# Nanobody edits against a DUF4440 domain-containing protein

The target is a bacterial DUF4440 domain-containing protein.

Target sequence: MNQSTEAAKIPMRFQEAWNTHDMDAFGRLFHPDATFVNRFGSYWRGVNQIVTGHTGIHATIYRDSTLENDAPDVDTIADNAAILHFWSRLSAGDAHPAGPHQIDTLILAVVTLREGEWRIQALENVTLTNPMTGAVRLRS

Starting nanobody, numbered sequentially along the chain: QVQLVESGGALVQPGGSLRLSCAASGFDLKFFEMRWYRQAPGKEREWVAGMMPGSDDTSYEDSVKGRFTISRDDARNTVYLQMNSLKPEDTAVYYCNVIIFGDYWGQGTQVTVSS

A model of the two together, with the target as the first chain:
Amino acid sequence: MNQSTEAAKIPMRFQEAWNTHDMDAFGRLFHPDATFVNRFGSYWRGVNQIVTGHTGIHATIYRDSTLENDAPDVDTIADNAAILHFWSRLSAGDAHPAGPHQIDTLILAVVTLREGEWRIQALENVTLTNPMTGAVRLRS
Amino acid sequence: QVQLVESGGALVQPGGSLRLSCAASGFDLKFFEMRWYRQAPGKEREWVAGMMPGSDDTSYEDSVKGRFTISRDDARNTVYLQMNSLKPEDTAVYYCNVIIFGDYWGQGTQVTVSS
């Protein structure tokens, strides 16, 4: 498969792992040395930190959550590397202390092909906010 | 309910040592970044140390590097701050912190370093 086709599937695979709350599948999205910045600014270095942090929230506030990811904008930068930008909608449920709500974020992901597998090398997740107040908002 | 309870603060002489404890309940601390902060009288609360989930990665504010050590006991759901070579400048209320769906803070424990 060419790198553009396989790289473009990563947002859907991310969504599927999140929505099944399968942290082993979630971990397989990432290279062992990947980095992840979540929407609160937590900076996780390596797949162990990424999976452990996500296991915690999937056991608690997001155990009944769902994610809806758009198809990404794909910028191919080498045969083995691409930059993805995609919108992601997180729907939190009753497990969250604030009750059900939605959050829209823009995800940047650098994805690379290593040892025959396209995986995330770096990810940053930016919450859509009002620039005047800092309050979170939805795209629409 | 998420709760953090700090203990171990005391009056100590300069050069002394203390170990602070932060007992966590309502969540498994091993899945979250655990942090220590301190607030000296008349000053803003400042970050002191942090420990990442899923690893032994720790980080420290420059003024405490080499003197303070953060650690955890997953079985007791407790995070510690070992403070060695204490200085009068270390006098503060020490707070344990975690971010889950917001900031959670304990009530703090007073450390006083005075001759």

Every structure and outcome here is a computed prediction, with no experimental measurement behind it.

## The nanobody's CDR loops

Q: The nanobody's F101, in CDR3, rests against target loop residues I61, H96 and P97. Is the F101Y variant predicted to bind more tightly or more loosely than the starting design?

A: More tightly, and it becomes the baseline for further edits. Y101 keeps the same partners, so the contacts do not explain the gain.

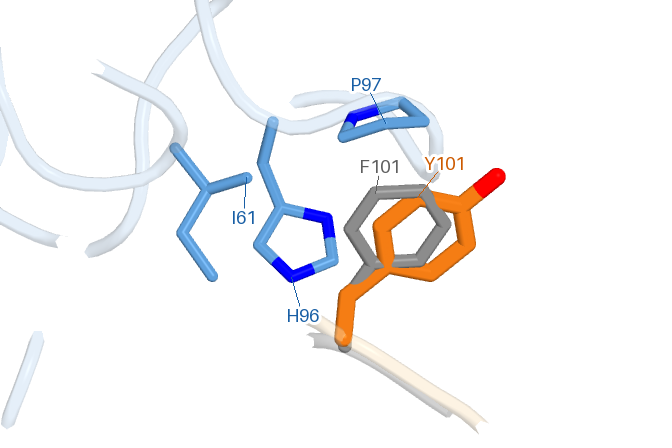
F101Y beside target I61, H96 and P97, with the old side chain gray, the new one orange and target residues blue. Throughout, dashed lines are the polar contacts of just the one model drawn; the text follows the consensus of the predictions, so the two can differ.

Q: In CDR2, P53 lies against target W44 and T52. Is the modelled effect of P53R on affinity enhancing, neutral or detrimental?

A: Strongly detrimental, with no reliable binding arrangement. A long, charged arginine probably fits poorly where compact proline meets the target's strand and helix.

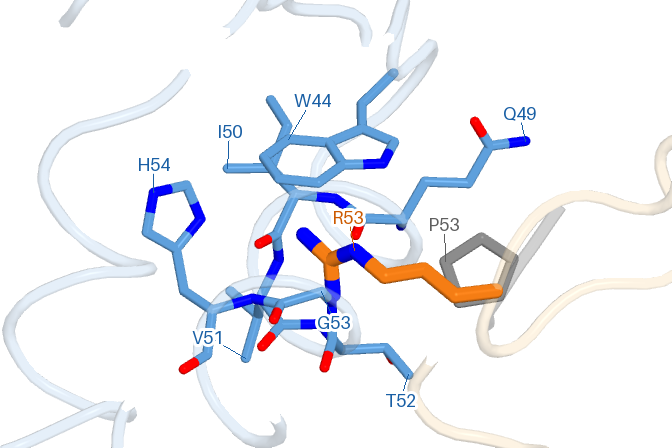
P53R, overlaid on the earlier pose, near target W44, Q49, T52 and G53.

Q: F31Y/Y101W changes CDR1's contact with target helix residues T52, T55 and G56, and CDR3's with target I61, H96 and P97. If only predicted improvements are worth keeping, does it qualify?

A: It qualifies: predicted binding rises, making this the baseline. Y31 keeps the helix contacts, while W101 holds I61 and P97 but loses H96. Larger aromatic side chains may cover these surfaces better, though neither edit can be credited separately.

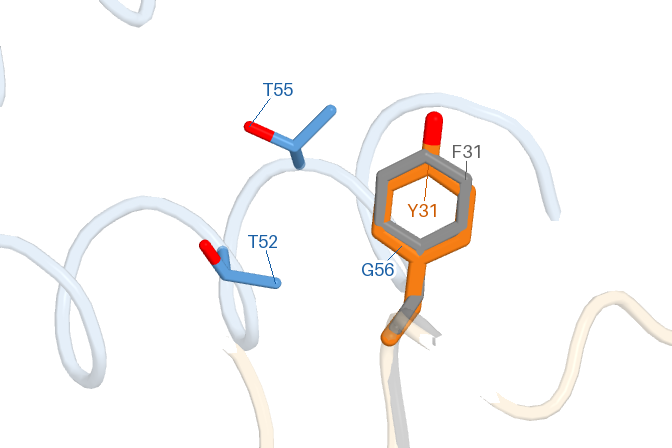
F31Y beside target T52, T55 and G56.

## The target's helix and neighbouring strand

Q: The nanobody's M52 touches target W44 and Q49, and its P53 touches target W44 and T52. How should M52S/P53S rank against the baseline?

A: Far below it in predicted binding, and the nanobody cannot be placed with confidence. The small, polar serines probably sacrifice nonpolar packing around W44, and losing proline may loosen the loop.

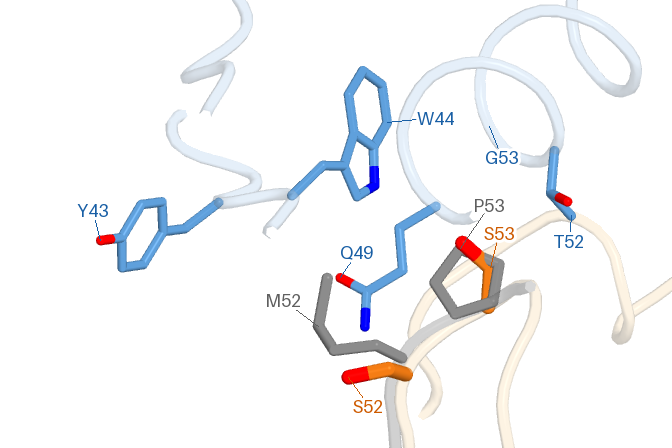
M52S/P53S near target Y43, W44, Q49 and T52.

Q: The nanobody's F32 covers target G56, while its G54 only grazes target N48, Q49 and T52. Is F32L/G54Q bad news for predicted binding?

A: Yes, very bad news: no dependable complex emerges. Leucine may cover the helix less well than a flat ring, or the loop may need glycine's flexibility at 54.

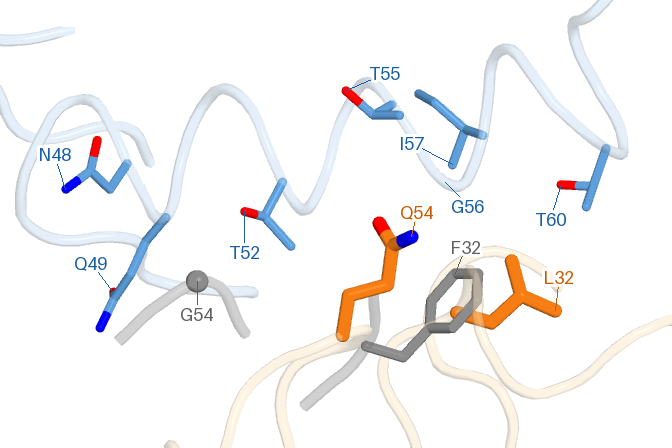
F32L/G54Q near target N48, Q49, T52 and G56.

Q: The nanobody's Y31 lies over target T52, T55 and G56. Is Y31R deleterious to modelled binding?

A: Yes, severely, leaving the binding arrangement uncertain. Glycine leaves the helix backbone exposed at G56, a surface that plausibly suits a ring better than a flexible, charged chain.

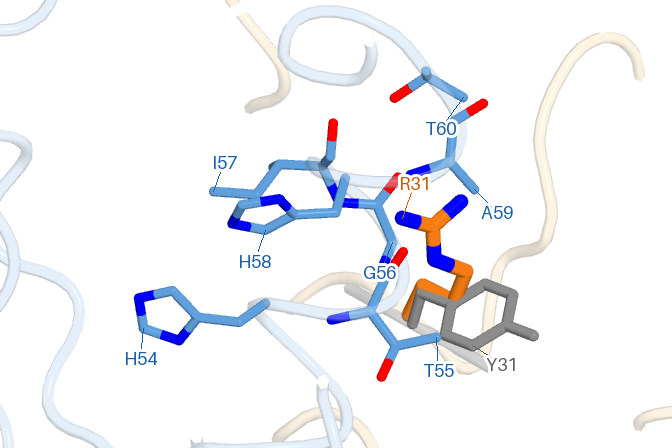
Y31R, superimposed on the earlier pose, near target T55, G56 and T60.

Q: The nanobody's D57 forms a salt bridge with target R45 and a hydrogen bond to target Q49; its W101 meets target I61 and P97. Is D57S/W101Y expected to bind more tightly or more loosely than the baseline?

A: Much more loosely, with no trustworthy placement. Tyrosine served well at 101 earlier, so suspicion falls on losing aspartate's polar interactions, although this pair does not isolate that edit.

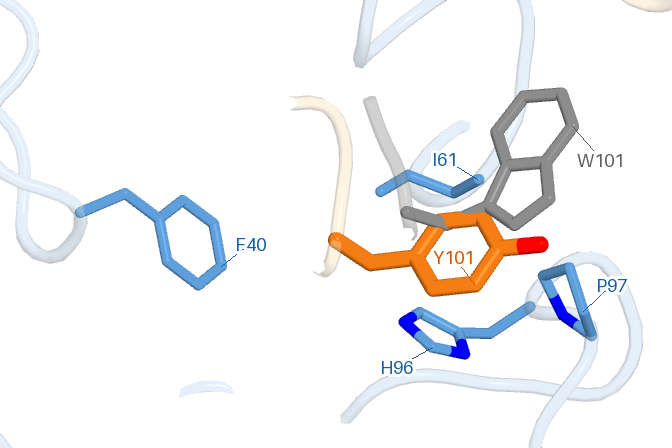
W101Y near target F40, I61, H96 and P97.

Q: Y31L/G54L replaces the nanobody's ring over target T52, T55 and G56 and its glycine skimming target N48, Q49 and T52. How would you classify the computed effect on affinity?

A: Highly detrimental, and no clear interface results. Losing the flat ring, crowding the helix with leucine at 54, or both could be responsible.

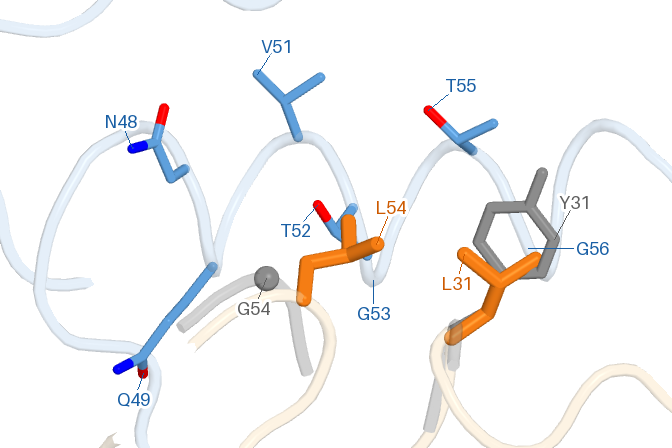
Y31L/G54L, overlaid on the earlier pose, near target N48, Q49, T52, T55 and G56.

Q: D57F replaces the nanobody's aspartate that pairs with target R45 and Q49. Does it earn a place on a budget reserved for improvements?

A: It does not; predicted binding falls sharply and the complex is poorly defined. Phenylalanine can form neither the salt bridge nor the hydrogen bond, and its bulk probably suits this polar patch badly.

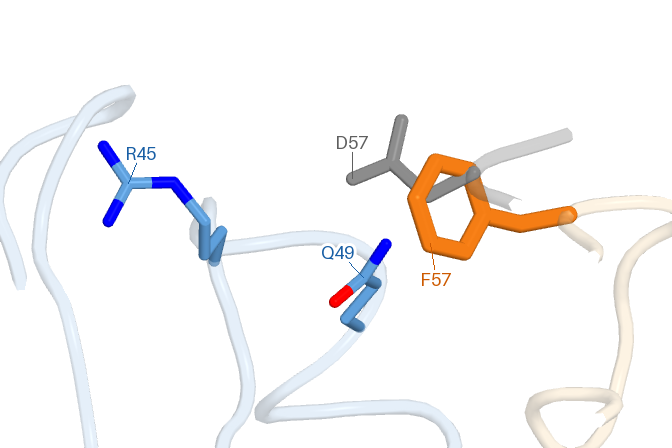
D57F beside target R45 and Q49.

## CDR3 alongside CDR1 and CDR2

Q: The nanobody's P53 contacts target W44 and T52, and its W101 contacts target I61 and P97. Where does P53T/W101T rank in predicted binding?

A: Far below the baseline, without a credible docking arrangement. Threonine offers neither proline's rigidity nor tryptophan's broad face, so both sites may suffer.

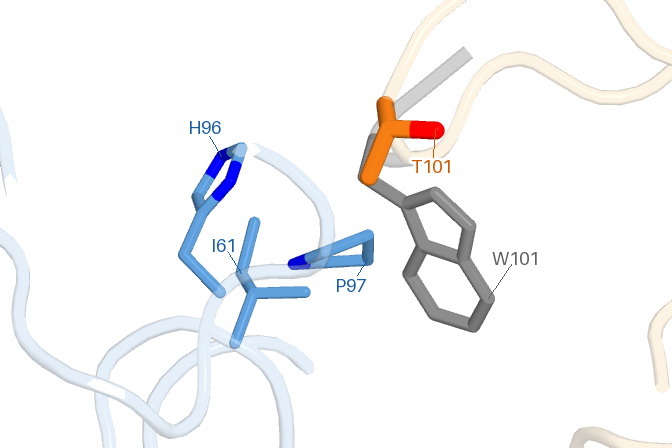
W101T, laid over the earlier pose, beside target I61, H96 and P97.

Q: Y31S/D57N alters the nanobody's contacts with target T52, T55 and G56 and with target R45 and Q49. Is that bad news for modelled binding?

A: Yes, the predicted loss is large, and no reliable contacts can be read. Serine removes the ring and asparagine removes the charge; either could account for it.

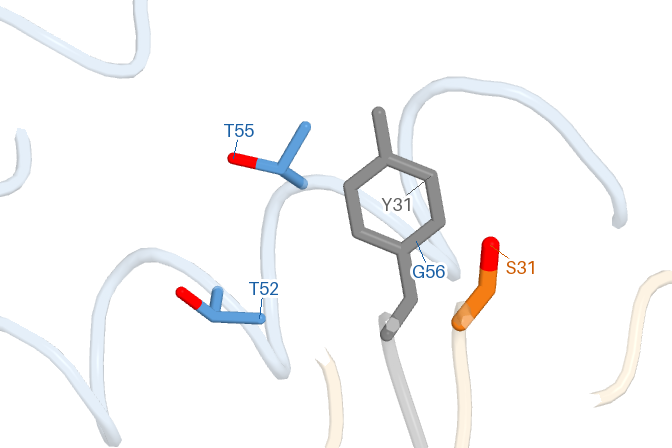
Y31S beside target T52, T55 and G56.

Q: In CDR3, I100 only brushes target F40, and G102 has no consistent target contact. Is I100F/G102R deleterious to predicted binding?

A: No, it is advantageous, and it becomes the baseline. F100 settles against target I61, while R102 still lacks a steady partner. The nanobody's I99 now meets target F40, and its W101 regains target H96. Fuller packing across CDR3 probably helps, but each edit's share is unknown.

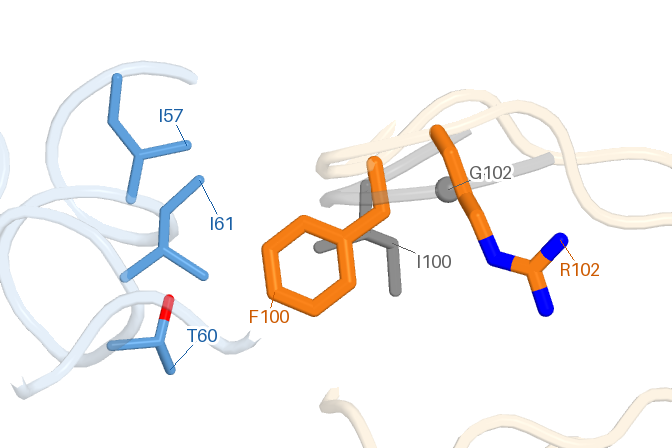
I100F/G102R near target I57, T60 and I61.

Q: The nanobody's P53 still sits against target W44 and T52. Is P53T alone predicted to tighten or loosen binding?

A: To loosen it. T53 merely skims target W44, Q49, T52 and G53, and the nanobody's M52 loses its hold on W44. Proline therefore seems both to pack directly and to position its neighbour.

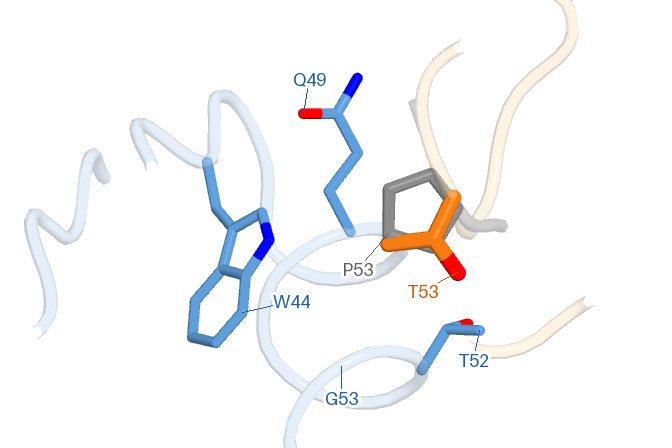
P53T beside target W44, Q49, T52 and G53.

Q: The nanobody's Y31 covers target T52, T55 and G56, and its W101 covers target I61, H96 and P97. Is Y31F/W101F, which restores both starting residues, enhancing, neutral or detrimental?

A: Strongly detrimental to computed affinity. F31 keeps the same partners, while F101 retains I61 and P97 but loses H96. The smaller ring at 101 may cover the target's loops less well; any role for Y31's hydroxyl is not evident from the contacts.

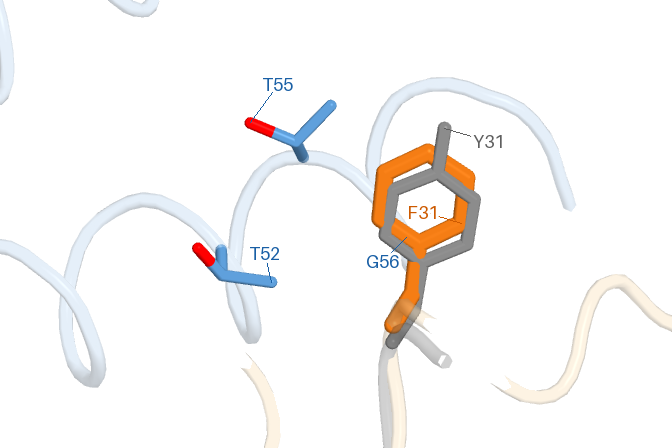
Y31F beside target T52, T55 and G56.

Q: Y31Q changes only the nanobody's residue over target T52, T55 and G56. Does it qualify as an improvement?

A: No; expected binding drops steeply, and the nanobody has no convincing placement. As with arginine, a flexible polar chain appears to be a poor substitute for an aromatic face.

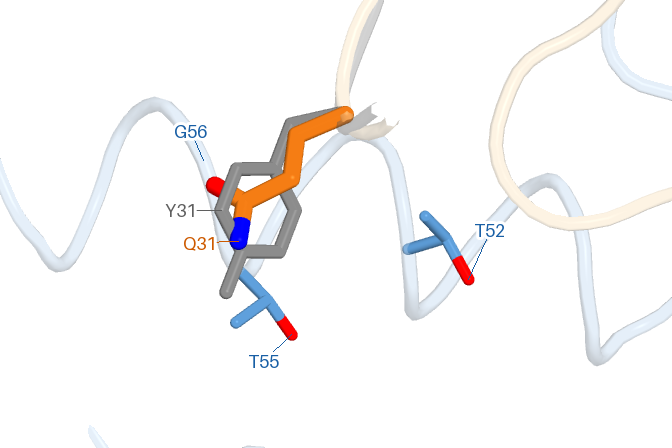
Y31Q, superimposed on the earlier pose, beside target T52, T55 and G56.

Q: The nanobody's M52 leans on target W44 and Q49, and its W101 on target I61, H96 and P97. How should M52Q/W101G rank against the baseline?

A: Far below it in predicted binding. Q52 hydrogen-bonds to W44 and still touches Q49, but G101 scarcely reaches target F40, I61 and H96. Elsewhere, the nanobody's E33 gains a hydrogen bond to target S42, and its S55 presses against Q49. These contacts apparently cannot offset the lost nonpolar surface, though the edits' effects are not separated.

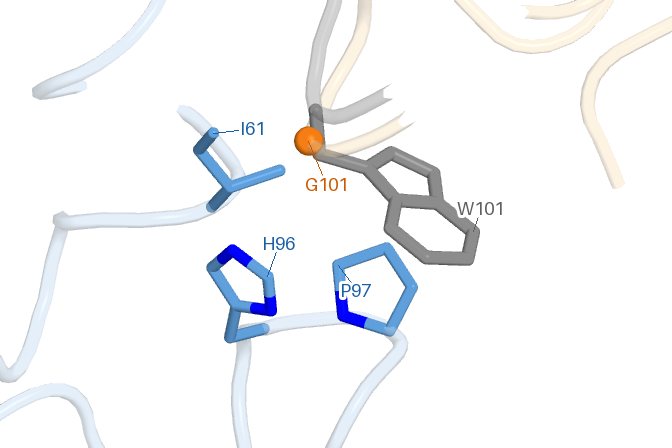
W101G beside target I61, H96 and P97.

## The whole interface

The best design carries F31Y/I100F/F101W/G102R. It is predicted to bind far better than the start, with moderate confidence in its modelled interface.

Final sequence: QVQLVESGGALVQPGGSLRLSCAASGFDLKYFEMRWYRQAPGKEREWVAGMMPGSDDTSYEDSVKGRFTISRDDARNTVYLQMNSLKPEDTAVYYCNVIFWRDYWGQGTQVTVSS

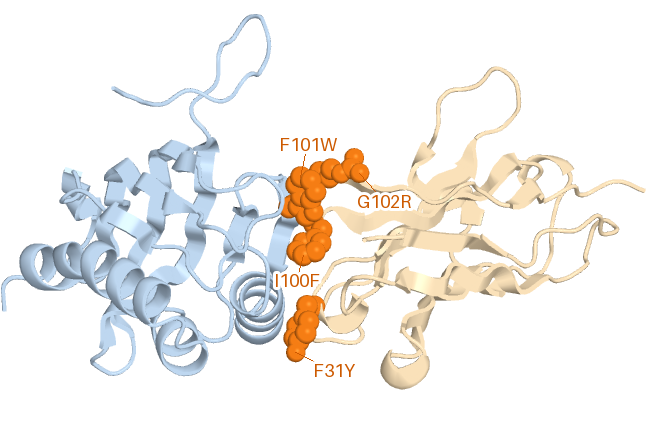
The final complex, with the target pale blue, the nanobody pale orange and side chains that differ from the start as orange spheres.

The predictions favor aromatic side chains in CDR1 and CDR3: Y31 over the target helix at T52, T55 and G56, F100 against target I61, and W101 across target I61, H96 and P97. The nanobody's I99 adds nonpolar contact with target F40, while its R102 is carried along without a demonstrated role.

In CDR2, they favor nonpolar M52 and rigid P53 against target W44, with polar S55 and D57 hydrogen-bonding to target Q49. They argue against flexible polar residues at nanobody position 31, replacing proline at 53, and a bulky hydrophobe at 57. Variants that shrink W101 or replace F32, M52 or G54 also fare poorly, though that evidence comes only from paired edits.